A glutamate on a helix, next to a phenylalanine, puts a negative charge in a largely hydrophobic site on the target, a nuclear transport factor 2 family protein from Pseudomonadaceae. The binder is a nanobody with three variable loops, CDR1 to CDR3. None of these binders has been made or tested, and all structures and binding outcomes are computed.

Target sequence: MASDTDGDYNNGSTLLPEQHMDTLLQHQQINDLLIRYGCALDERDWTGLGQVFTEQARVDYGSLGIFEGRDAVVAVAREFIESCGATQHLIGNVRIETDADNPDSARTRCYVQATHASRQPDQSGLMTLWGEYRDQLVRQGDGWAITARSLVIQHIHGDIGVALKGAGH

Starting nanobody: EVQLVESGGGLVQAGGSLRLSCVASGIAKLSKFLAWYRQPPGNERDWVATIAKGITSYADSVKGRFTVSRDNAKNTLYLQMNSLEPEDTATYYCWDVMRLIWGQGTLVTVSS

Folding the sequences together gives this model.
Amino acid sequence: MASDTDGDYNNGSTLLPEQHMDTLLQHQQINDLLIRYGCALDERDWTGLGQVFTEQARVDYGSLGIFEGRDAVVAVAREFIESCGATQHLIGNVRIETDADNPDSARTRCYVQATHASRQPDQSGLMTLWGEYRDQLVRQGDGWAITARSLVIQHIHGDIGVALKGAGH
Amino acid sequence: EVQLVESGGGLVQAGGSLRLSCVASGIAKLSKFLAWYRQPPGNERDWVATIAKGITSYADSVKGRFTVSRDNAKNTLYLQMNSLEPEDTATYYCWDVMRLIWGQGTLVTVSS
């Protein structure tokens, strides 16, 4: 195997090193965007939550209904989350689909597991939602934003009334 | 146990109007996140309208004809249904999103 016949180096990849870097950056930015959504909710960062969405975003929250426009999407999320104590939104299993003919758009799917605790300091109630976000993304500035989202709820477990009991002290 | 009770259903001719109401049992207060669903005969429940604080949202099939509202003083959720069509025939349910509680339903029948 000391032959110089390694001239079959053509590995089937047509991407230049710069194109590989651009693809990796794109995927990292998209994954970060989806994670920032969950983090903004858990941190009560409403400005940061708004920055995840385009101004004209349309979000279908399943049983909560369909909300149009960044301000409405943020307002409904805020009201729900502020009725809870601690929350944790885990984002995972991210799948990214791009279109070479339309490089300023992408589609994604990801799982969300969102746990919501009571606001009452001595209560132990929890509610957990398992779902899948299906998103349409567009390039916005140096990054990405969600312009359409649907939530497919797969399961809810626990006592959602805990969130209402958490309002106050 | 909190129970939701809908009322205001009935038989109405096409083009008519009805107003549905939903209250919580006892002294319980409705949450700030409420919705209406309907289940046409032989079909699954379909989302109709949501009210979340001051924000309302409607299914395309009812936009411009139905209005969801809430009276905080009366602790009551309303659905005003105008220009009713036979396709609006269904059992209508209120849904307290925060409590994950369905009402028992009220039947609306729209005859041609």
């Amino acid at each position: 195997m000391a032959s110089d016949t390694d001239g079959d180096y053509n590995n089937g990849s047509t991407l230049l090193p710069e194109q590989h870097m651009d693809t990796l950056l794109q995927h990292q930015q998209i994954n970060d965007l989806l994670i920032r959504y969950g983090c903004a909710l858990d941190e009560r960062d409403w400005t940061g939550l708004g920055q995840v969405f385009t101004e004209q975003a349309r979000v279908d929250y399943g049983s909560l209904g369909i909300f149009e426009g960044r301000d409405a999407v943020v307002a409904v999320a805020r009201e729900f989350i502020e009725s809870c104590g601690a929350t944790q939104h885990l984002i995972g299993n991210v799948r990214i689909e791009t279109d070479a003919d339309n490089p300023d758009s992408a589609r994604t799917r990801c799982y969300v597991q969102a746990t919501h605790a009571s606001r009452q300091p001595d209560q132990s109630g929890l509610m957990t939602l398992w779902g899948e976000y299906r998103d349409q993304l567009v390039r916005q500035g140096d990054g990405w934003a969600i312009t359409a989202r649907s939530l497919v709820i797969q399961h809810i477990h626990g006592d959602i009334g805990v969130a209402l009991k958490g309002a106050g002290h | 146990e909190v129970q939701l009770v809908e009322s205001g259903g009935g038989l109405v001719q096409a083009g008519g109007s009805l107003r549905l109401s939903c209250v919580a049992s006892g002294i319980a207060k409705l949450s700030k996140f409420l919705a209406w669903y309907r289940q046409p005969p032989g079909n699954e429940r379909d989302w109709v309208a949501t009210i979340a604080k001051g924000i309302t949202s409607y299914a395309d099939s009812v936009k411009g004809r139905f209005t969801v509202s809430r009276d905080n003083a009366k602790n009551t959720l309303y659905l005003q249904m105008n220009s009713l069509e036979p396709e609006d025939t269904a059992t209508y349910y209120c849904w307290d999103v925060m409590r994950l509680i369905w009402g028992q339903g009220t039947l609306v029948t729209v005859s041609s």

Numbering runs sequentially along each chain rather than following an antibody scheme. Every replacement is in the binder, and each mutant is built on and compared with the best design so far.

## Mutant 1: F33L

What is the verdict on F33L in CDR1?

Prediction: Neutral, with binding about the same. The binder's Phe33 lies against the target's Leu64, Val76, Glu79 and Phe80, while the smaller leucine reaches only Leu64 and Phe80. This hydrophobic patch apparently does not require an aromatic partner. The starting design stays.

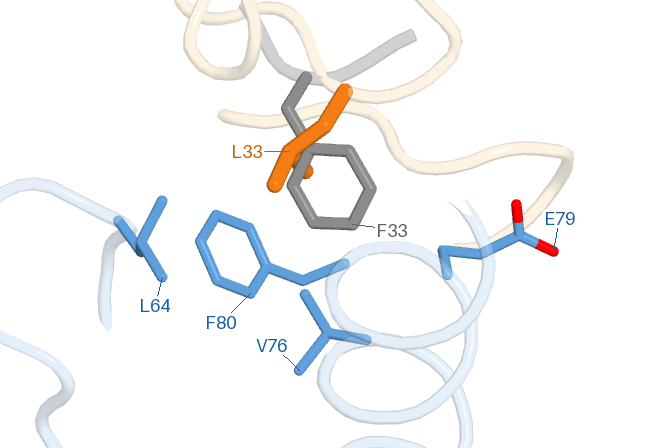
F33L beside the target's Leu64, Val76, Glu79 and Phe80, with the old side chain gray, the new one orange and target residues blue. The close-ups each come from a single predicted structure, whose polar contacts are dashed; the text follows the consensus of the predictions, so the two can differ.

## Mutant 2: K53R and S57L

With K53R and S57L in CDR2, does the nanobody bind less well?

Prediction: Yes, far less well. The binder's Lys53 forms a salt bridge with the target's Glu79, and Ser57 hydrogen-bonds to the backbone of the target's Ile66 while touching Phe67. Arginine keeps the charge, but leucine has no hydroxyl, a plausible cause. The mutant cannot be placed reliably, and both replacements are dropped.

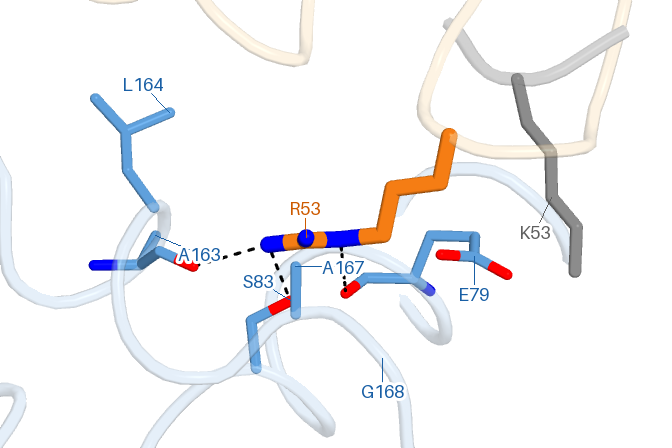
K53R near the target's Glu79, Ser83, Ala163 and Leu164.

## Mutant 3: A35E and R99Y

Is the mutant with A35E in CDR1 and R99Y in CDR3 better, worse or tied?

Prediction: Much worse. The binder's Ala35 only grazes the target's Ser63, as Arg99 does the target's Gly161 and Leu164. Such light contacts explain little, and the mutant has no dependable bound structure. A charged glutamate may be hard to fit in alanine's space. Neither replacement is kept.

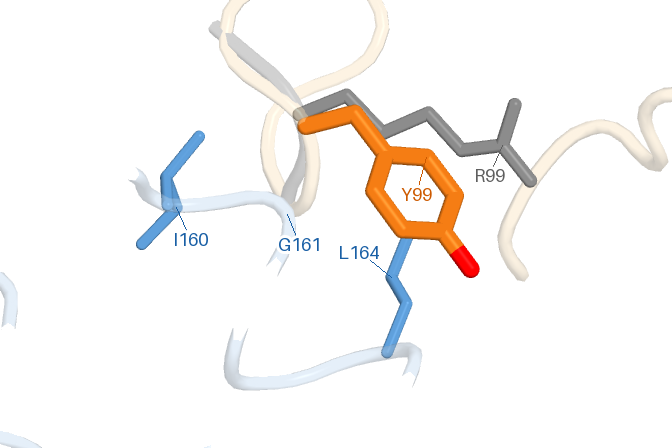
R99Y laid onto the earlier pose, near the target's Ile160, Gly161 and Leu164.

## Mutant 4: I55Y and S57A

Do I55Y and S57A in CDR2 leave binding unchanged?

Prediction: No, binding falls sharply. The binder's Ile55 rests on the target's Phe67 and Ala75, where tyrosine may be too bulky. Alanine lacks the hydroxyl that Ser57 offers the target's Ile66 backbone. Either could explain why no convincing complex emerges, and the pair is set aside.

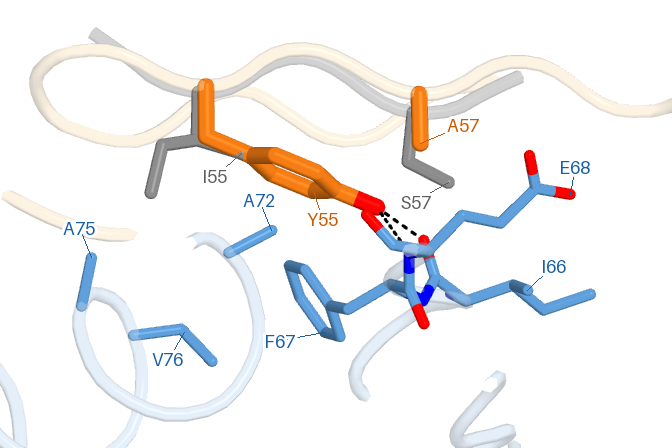
I55Y and S57A beside the target's Ile66, Phe67, Ala75 and neighbors.

## Mutant 5: G54A and L100N

Could G54A in CDR2 and L100N in CDR3 boost affinity?

Prediction: Yes, binding likely improves. The binder's Gly54 has no lasting contact, whereas the backbone of Ala54 hydrogen-bonds to the target's Glu79. The binder's Lys53 also trades its salt bridge to Glu79 for a backbone hydrogen bond. Asn100 gives up the contact Leu100 makes with the target's Ile156.

Alanine may steady the loop around the glutamate, though the two effects cannot be separated. This becomes the best design so far.

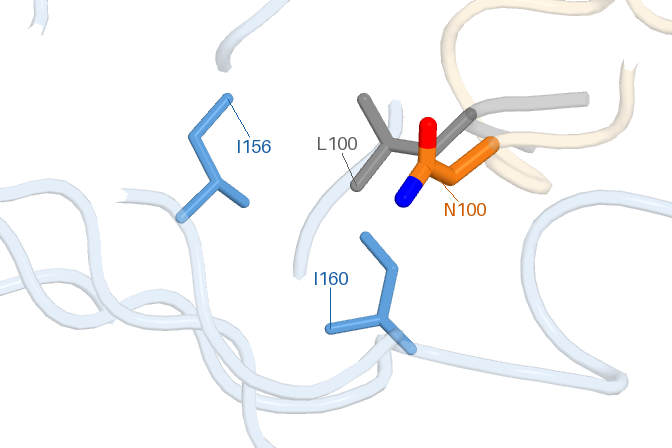
L100N near the target's Ile156 and Ile160.

## Mutant 6: A54K and V97I

What is the verdict on A54K in CDR2 with V97I in CDR3?

Prediction: Unfavorable, with weaker binding. The binder's Ile97 meets the target's Leu64, as valine does. Its residues 53 and 54 lose their backbone hydrogen bonds to the target's Glu79, and its Ile55 loses a contact with the target's Ala72.

In return, the binder's Lys32 and Lys53 form salt bridges with Glu79, and Met98 bonds backbone to backbone with the target's Gly161. These gains seem not to compensate, and the mutant is discarded.

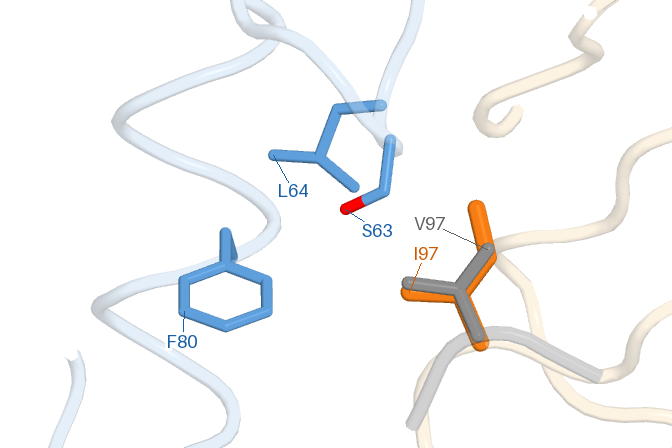
V97I beside the target's Ser63, Leu64 and Phe80.

## Mutant 7: F33Y and I55V

Do F33Y in CDR1 and I55V in CDR2 make the nanobody bind less well?

Prediction: Yes, by a wide margin. Tyrosine adds a hydroxyl where the binder's Phe33 meets the target's Leu64, Val76 and Phe80. Valine shortens the side chain resting on the target's Phe67, Ala72 and Ala75. Burying a hydroxyl could be costly, but no reliable structure is available to show this. Neither replacement carries forward.

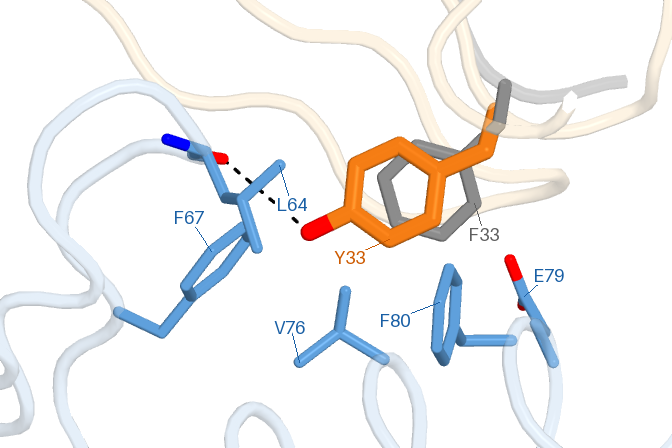
F33Y among the target's Leu64, Phe67, Val76, Glu79 and Phe80.

## Mutant 8: I55P

Is I55P in CDR2 better, worse or tied?

Prediction: Far worse. The nanobody shifts, and of the target's Phe67, Ala72 and Ala75, all touched by isoleucine, proline keeps only Ala72. Its ring restricts the backbone and removes an amide hydrogen, which may distort the loop. Ile55 stays.

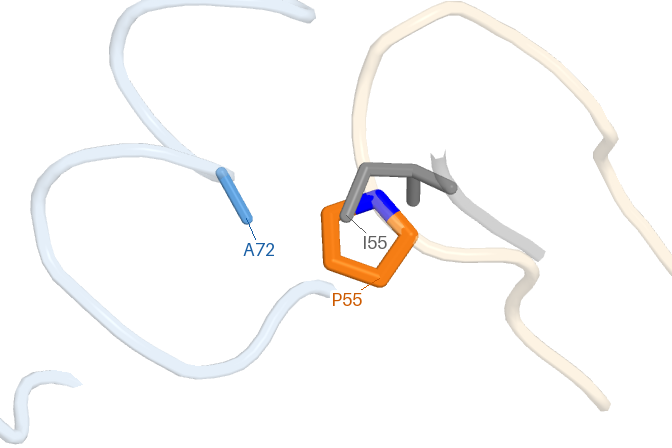
I55P near the target's Ala72, with the old binder laid onto the new pose.

## Mutant 9: T50A and I55L

Do T50A and I55L in CDR2 leave binding unchanged?

Prediction: No, it drops steeply. Alanine cannot make the side-chain hydrogen bond that the binder's Thr50 offers the target's Leu64 backbone. Leucine branches farther out than isoleucine and may fit differently against the target's Phe67, Ala72 and Ala75. The mutant's placement is uncertain, and both replacements are dropped.

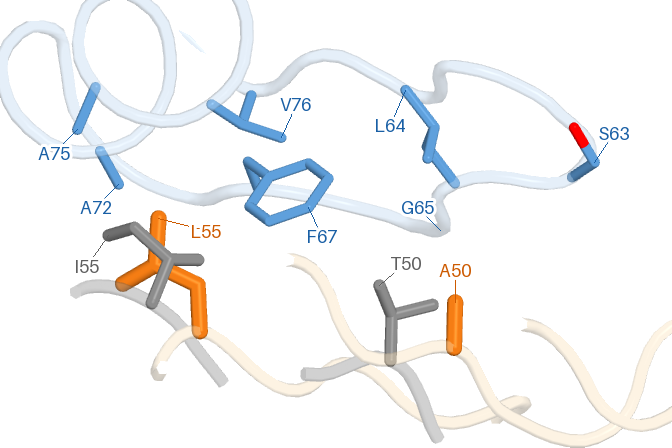
T50A and I55L beside the target's Leu64, Phe67, Ala72, Ala75 and neighbors.

## Mutant 10: F33N and R99S

Could F33N in CDR1 and R99S in CDR3 boost affinity?

Prediction: No, they likely reduce it. Replacing the well-packed Phe33, Asn33 merely brushes the target's Glu79, Phe80 and Ser83. Ser99 loses arginine's contact with the target's Leu164 and skims Asp159 and Gly161.

The nanobody shifts, bringing its Val97 against the target's Phe80 but losing the Lys53 backbone bond to the target's Glu79. A polar amide probably suits this hydrophobic patch poorly. The pair is not kept.

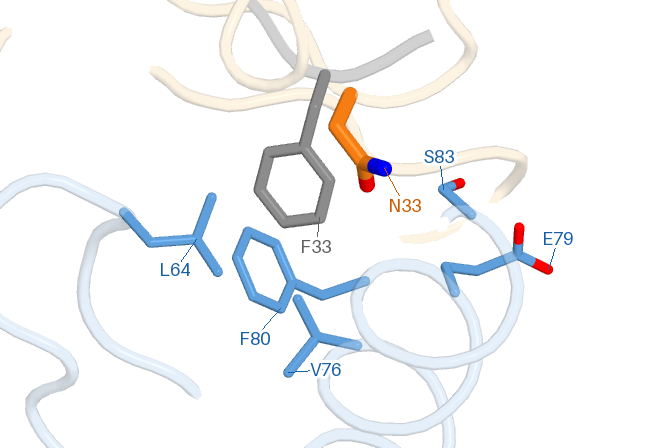
F33N beside the target's Leu64, Val76, Glu79, Phe80 and Ser83.

## Mutant 11: F33I and A52R

What is the verdict on F33I in CDR1 with A52R in CDR2?

Prediction: Strongly unfavorable. Isoleucine keeps the binder's position 33 hydrophobic. The binder's Ala52 sits against the target's Glu79, where arginine offers a complementary charge but may lack room. No trustworthy complex is found, and the best design so far stands.

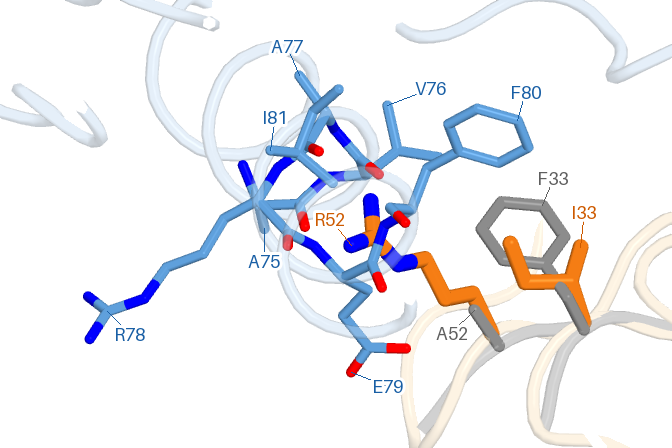
F33I and A52R laid onto the earlier pose, along the target's Ala75 to Ile81.

## Mutant 12: F33W and S57M

Does the mutant with F33W in CDR1 and S57M in CDR2 bind less well?

Prediction: Yes, much less well. Tryptophan enlarges the ring facing the target's Leu64, Val76, Glu79 and Phe80, and methionine removes the hydroxyl facing its Ile66 backbone. Crowding or a lost hydrogen bond could be responsible, but the bound arrangement is unresolved. Both replacements are dropped.

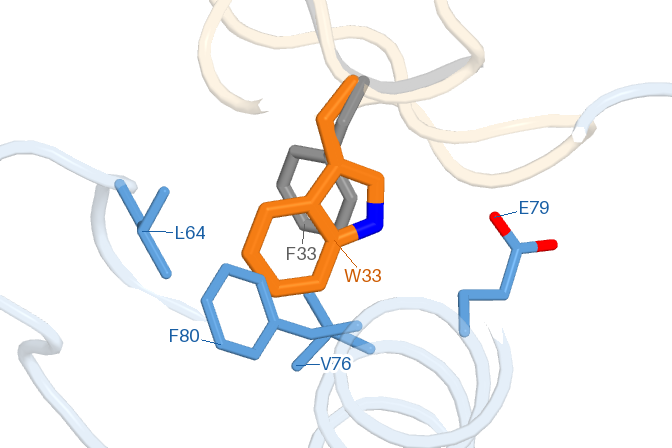
F33W laid onto the earlier pose, near the target's Leu64, Val76, Glu79 and Phe80.

## Mutant 13: F33I

Is F33I alone better, worse or tied?

Prediction: Far better. Ile33 keeps phenylalanine's contacts with the target's Glu79 and Phe80 but loses Leu64 and Val76, and the binder's Lys53 loses its backbone bond to Glu79. The contacts do not explain the gain. Since leucine only tied on the starting design, isoleucine's branching next to the backbone may matter.

This becomes the best design so far, and it points to A52R as the liability in mutant 11.

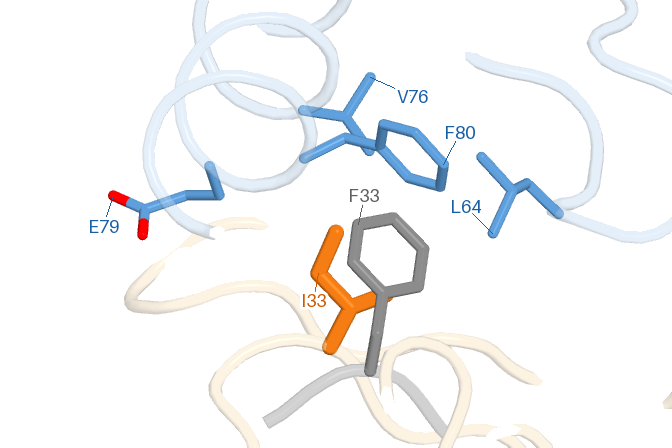
F33I beside the target's Leu64, Val76, Glu79 and Phe80.

## Mutant 14: S57I and W95Q

Do S57I in CDR2 and W95Q in CDR3 leave binding unchanged?

Prediction: No, it falls a long way. Isoleucine lacks serine's hydroxyl for the target's Ile66 backbone, and glutamine removes the broad ring resting on the target's Ser63. The mutant finds no reliable position and is discarded. Mutants 2, 4 and 12 also lose Ser57, suggesting that it matters, though it is never replaced alone.

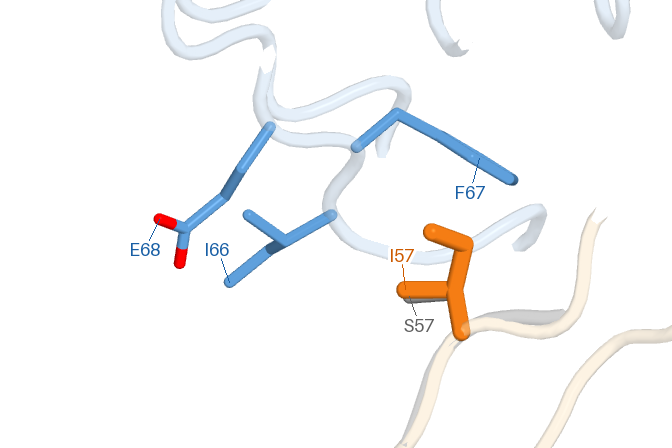
S57I laid onto the earlier pose, beside the target's Ile66, Phe67 and Glu68.

## Mutant 15: L30E and I55V

Could L30E in CDR1 and I55V in CDR2 boost affinity?

Prediction: Yes, they likely do. Neither leucine nor glutamate at the binder's position 30 holds a steady contact. Val55 keeps the target's Phe67, Ala72 and Ala75 and adds Val76 as the nanobody shifts. The binder's Lys53 regains its backbone bond to the target's Glu79, and its framework Asp60 forms a salt bridge with the target's Arg58.

Valine may let the loop settle closer, although Glu30 could contribute. The result also casts suspicion on F33Y in mutant 7. Both replacements join the best design so far.

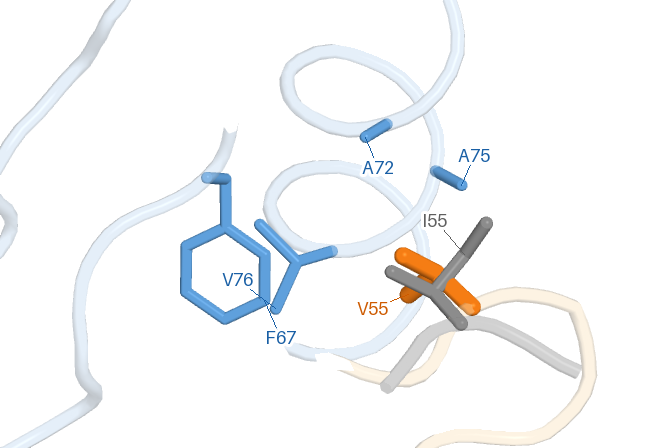
I55V against the target's Phe67, Ala72, Ala75 and Val76.

## Mutant 16: V55P and M98L

What is the verdict on V55P in CDR2 with M98L in CDR3?

Prediction: Unfavorable, as binding weakens. Pro55 keeps valine's contacts, and Leu98 meets the target's Phe80 and Ser83 as methionine does. Only the binder's Ala52 loses a contact, with the target's Glu79, so the contacts explain little. Proline may strain the loop, in keeping with mutant 8. Neither replacement is kept.

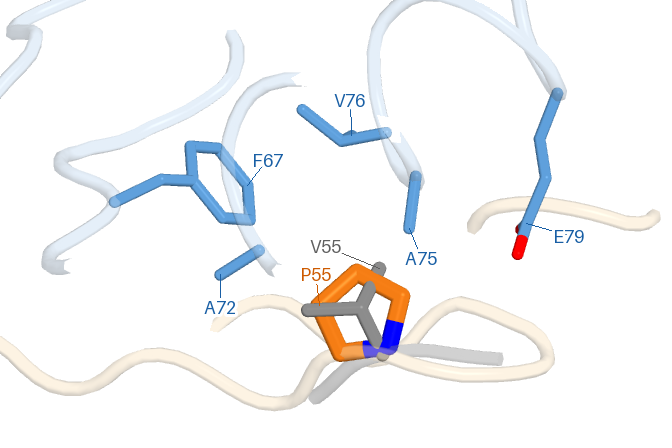
V55P beside the target's Phe67, Ala72, Ala75, Val76 and Glu79.

## Mutant 17: T50I and A52S

Do T50I and A52S in CDR2 make the nanobody bind less well?

Prediction: Yes, far less well. The binder's Thr50 touches the target's Phe67 and hydrogen-bonds to the Leu64 backbone, and isoleucine lacks the hydroxyl for that bond. Serine adds polarity where Ala52 meets the target's Glu79. No dependable complex emerges, and the pair is dropped. The missing hydroxyl is a suspect shared with mutant 9.

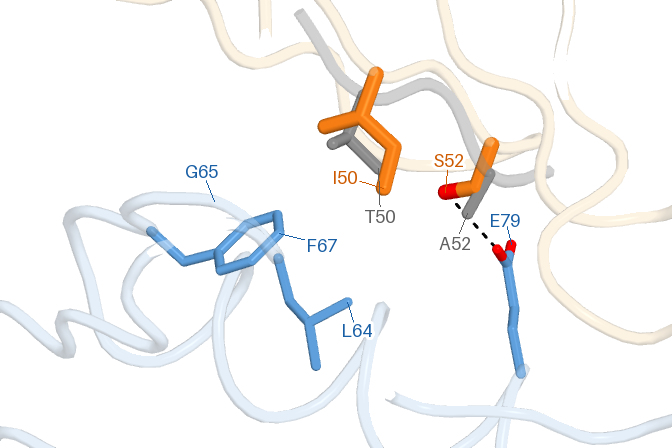
T50I and A52S near the target's Leu64, Gly65, Phe67 and Glu79.

## What the target wants

The best design overall is mutant 15, which carries L30E, F33I, G54A, I55V and L100N. It is predicted to bind far better than the start, with a confidently modelled interface.

Final nanobody: EVQLVESGGGLVQAGGSLRLSCVASGIAKESKILAWYRQPPGNERDWVATIAKAVTSYADSVKGRFTVSRDNAKNTLYLQMNSLEPEDTATYYCWDVMRNIWGQGTLVTVSS

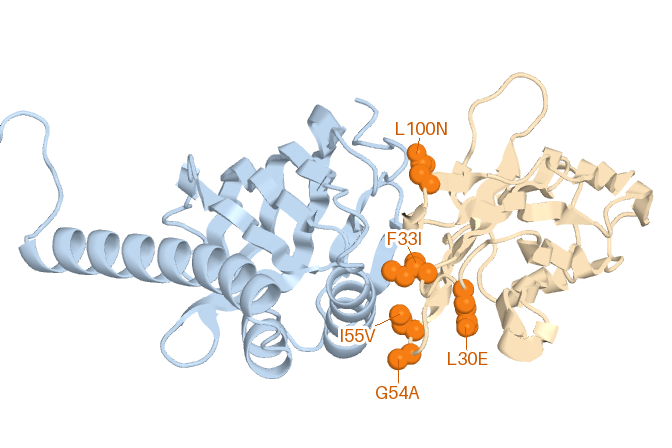
The final complex, with the target pale blue, the binder pale orange and side chains that differ from the start as orange spheres.

The predictions favor compact hydrophobic side chains against the target's helix: Ile33 on Glu79 and Phe80, and Val55 among Phe67, Ala72, Ala75 and Val76. They favor a small Ala52 beside the target's Glu79, and CDR2 backbone bonds to that glutamate appear more useful than extra salt bridges.

They also favor keeping the hydroxyls of the binder's Thr50 and Ser57 for the backbone of the target's Leu64 and Ile66. Around these, the binder's Tyr37, Trp47, Trp95 and Val97 cover the target's Ser63 to Ile66, and Met98 covers Phe80 and Ser83. The framework's Asp60 and Lys63 pair with the target's Arg58 and Glu68, respectively, though each also lies near a like charge.

The predictions disfavor arginine at the binder's position 52 and proline at 55. Less certainly, because the evidence comes from paired replacements, they argue against larger rings or polar side chains at 33 and against losing either hydroxyl at 50 or 57.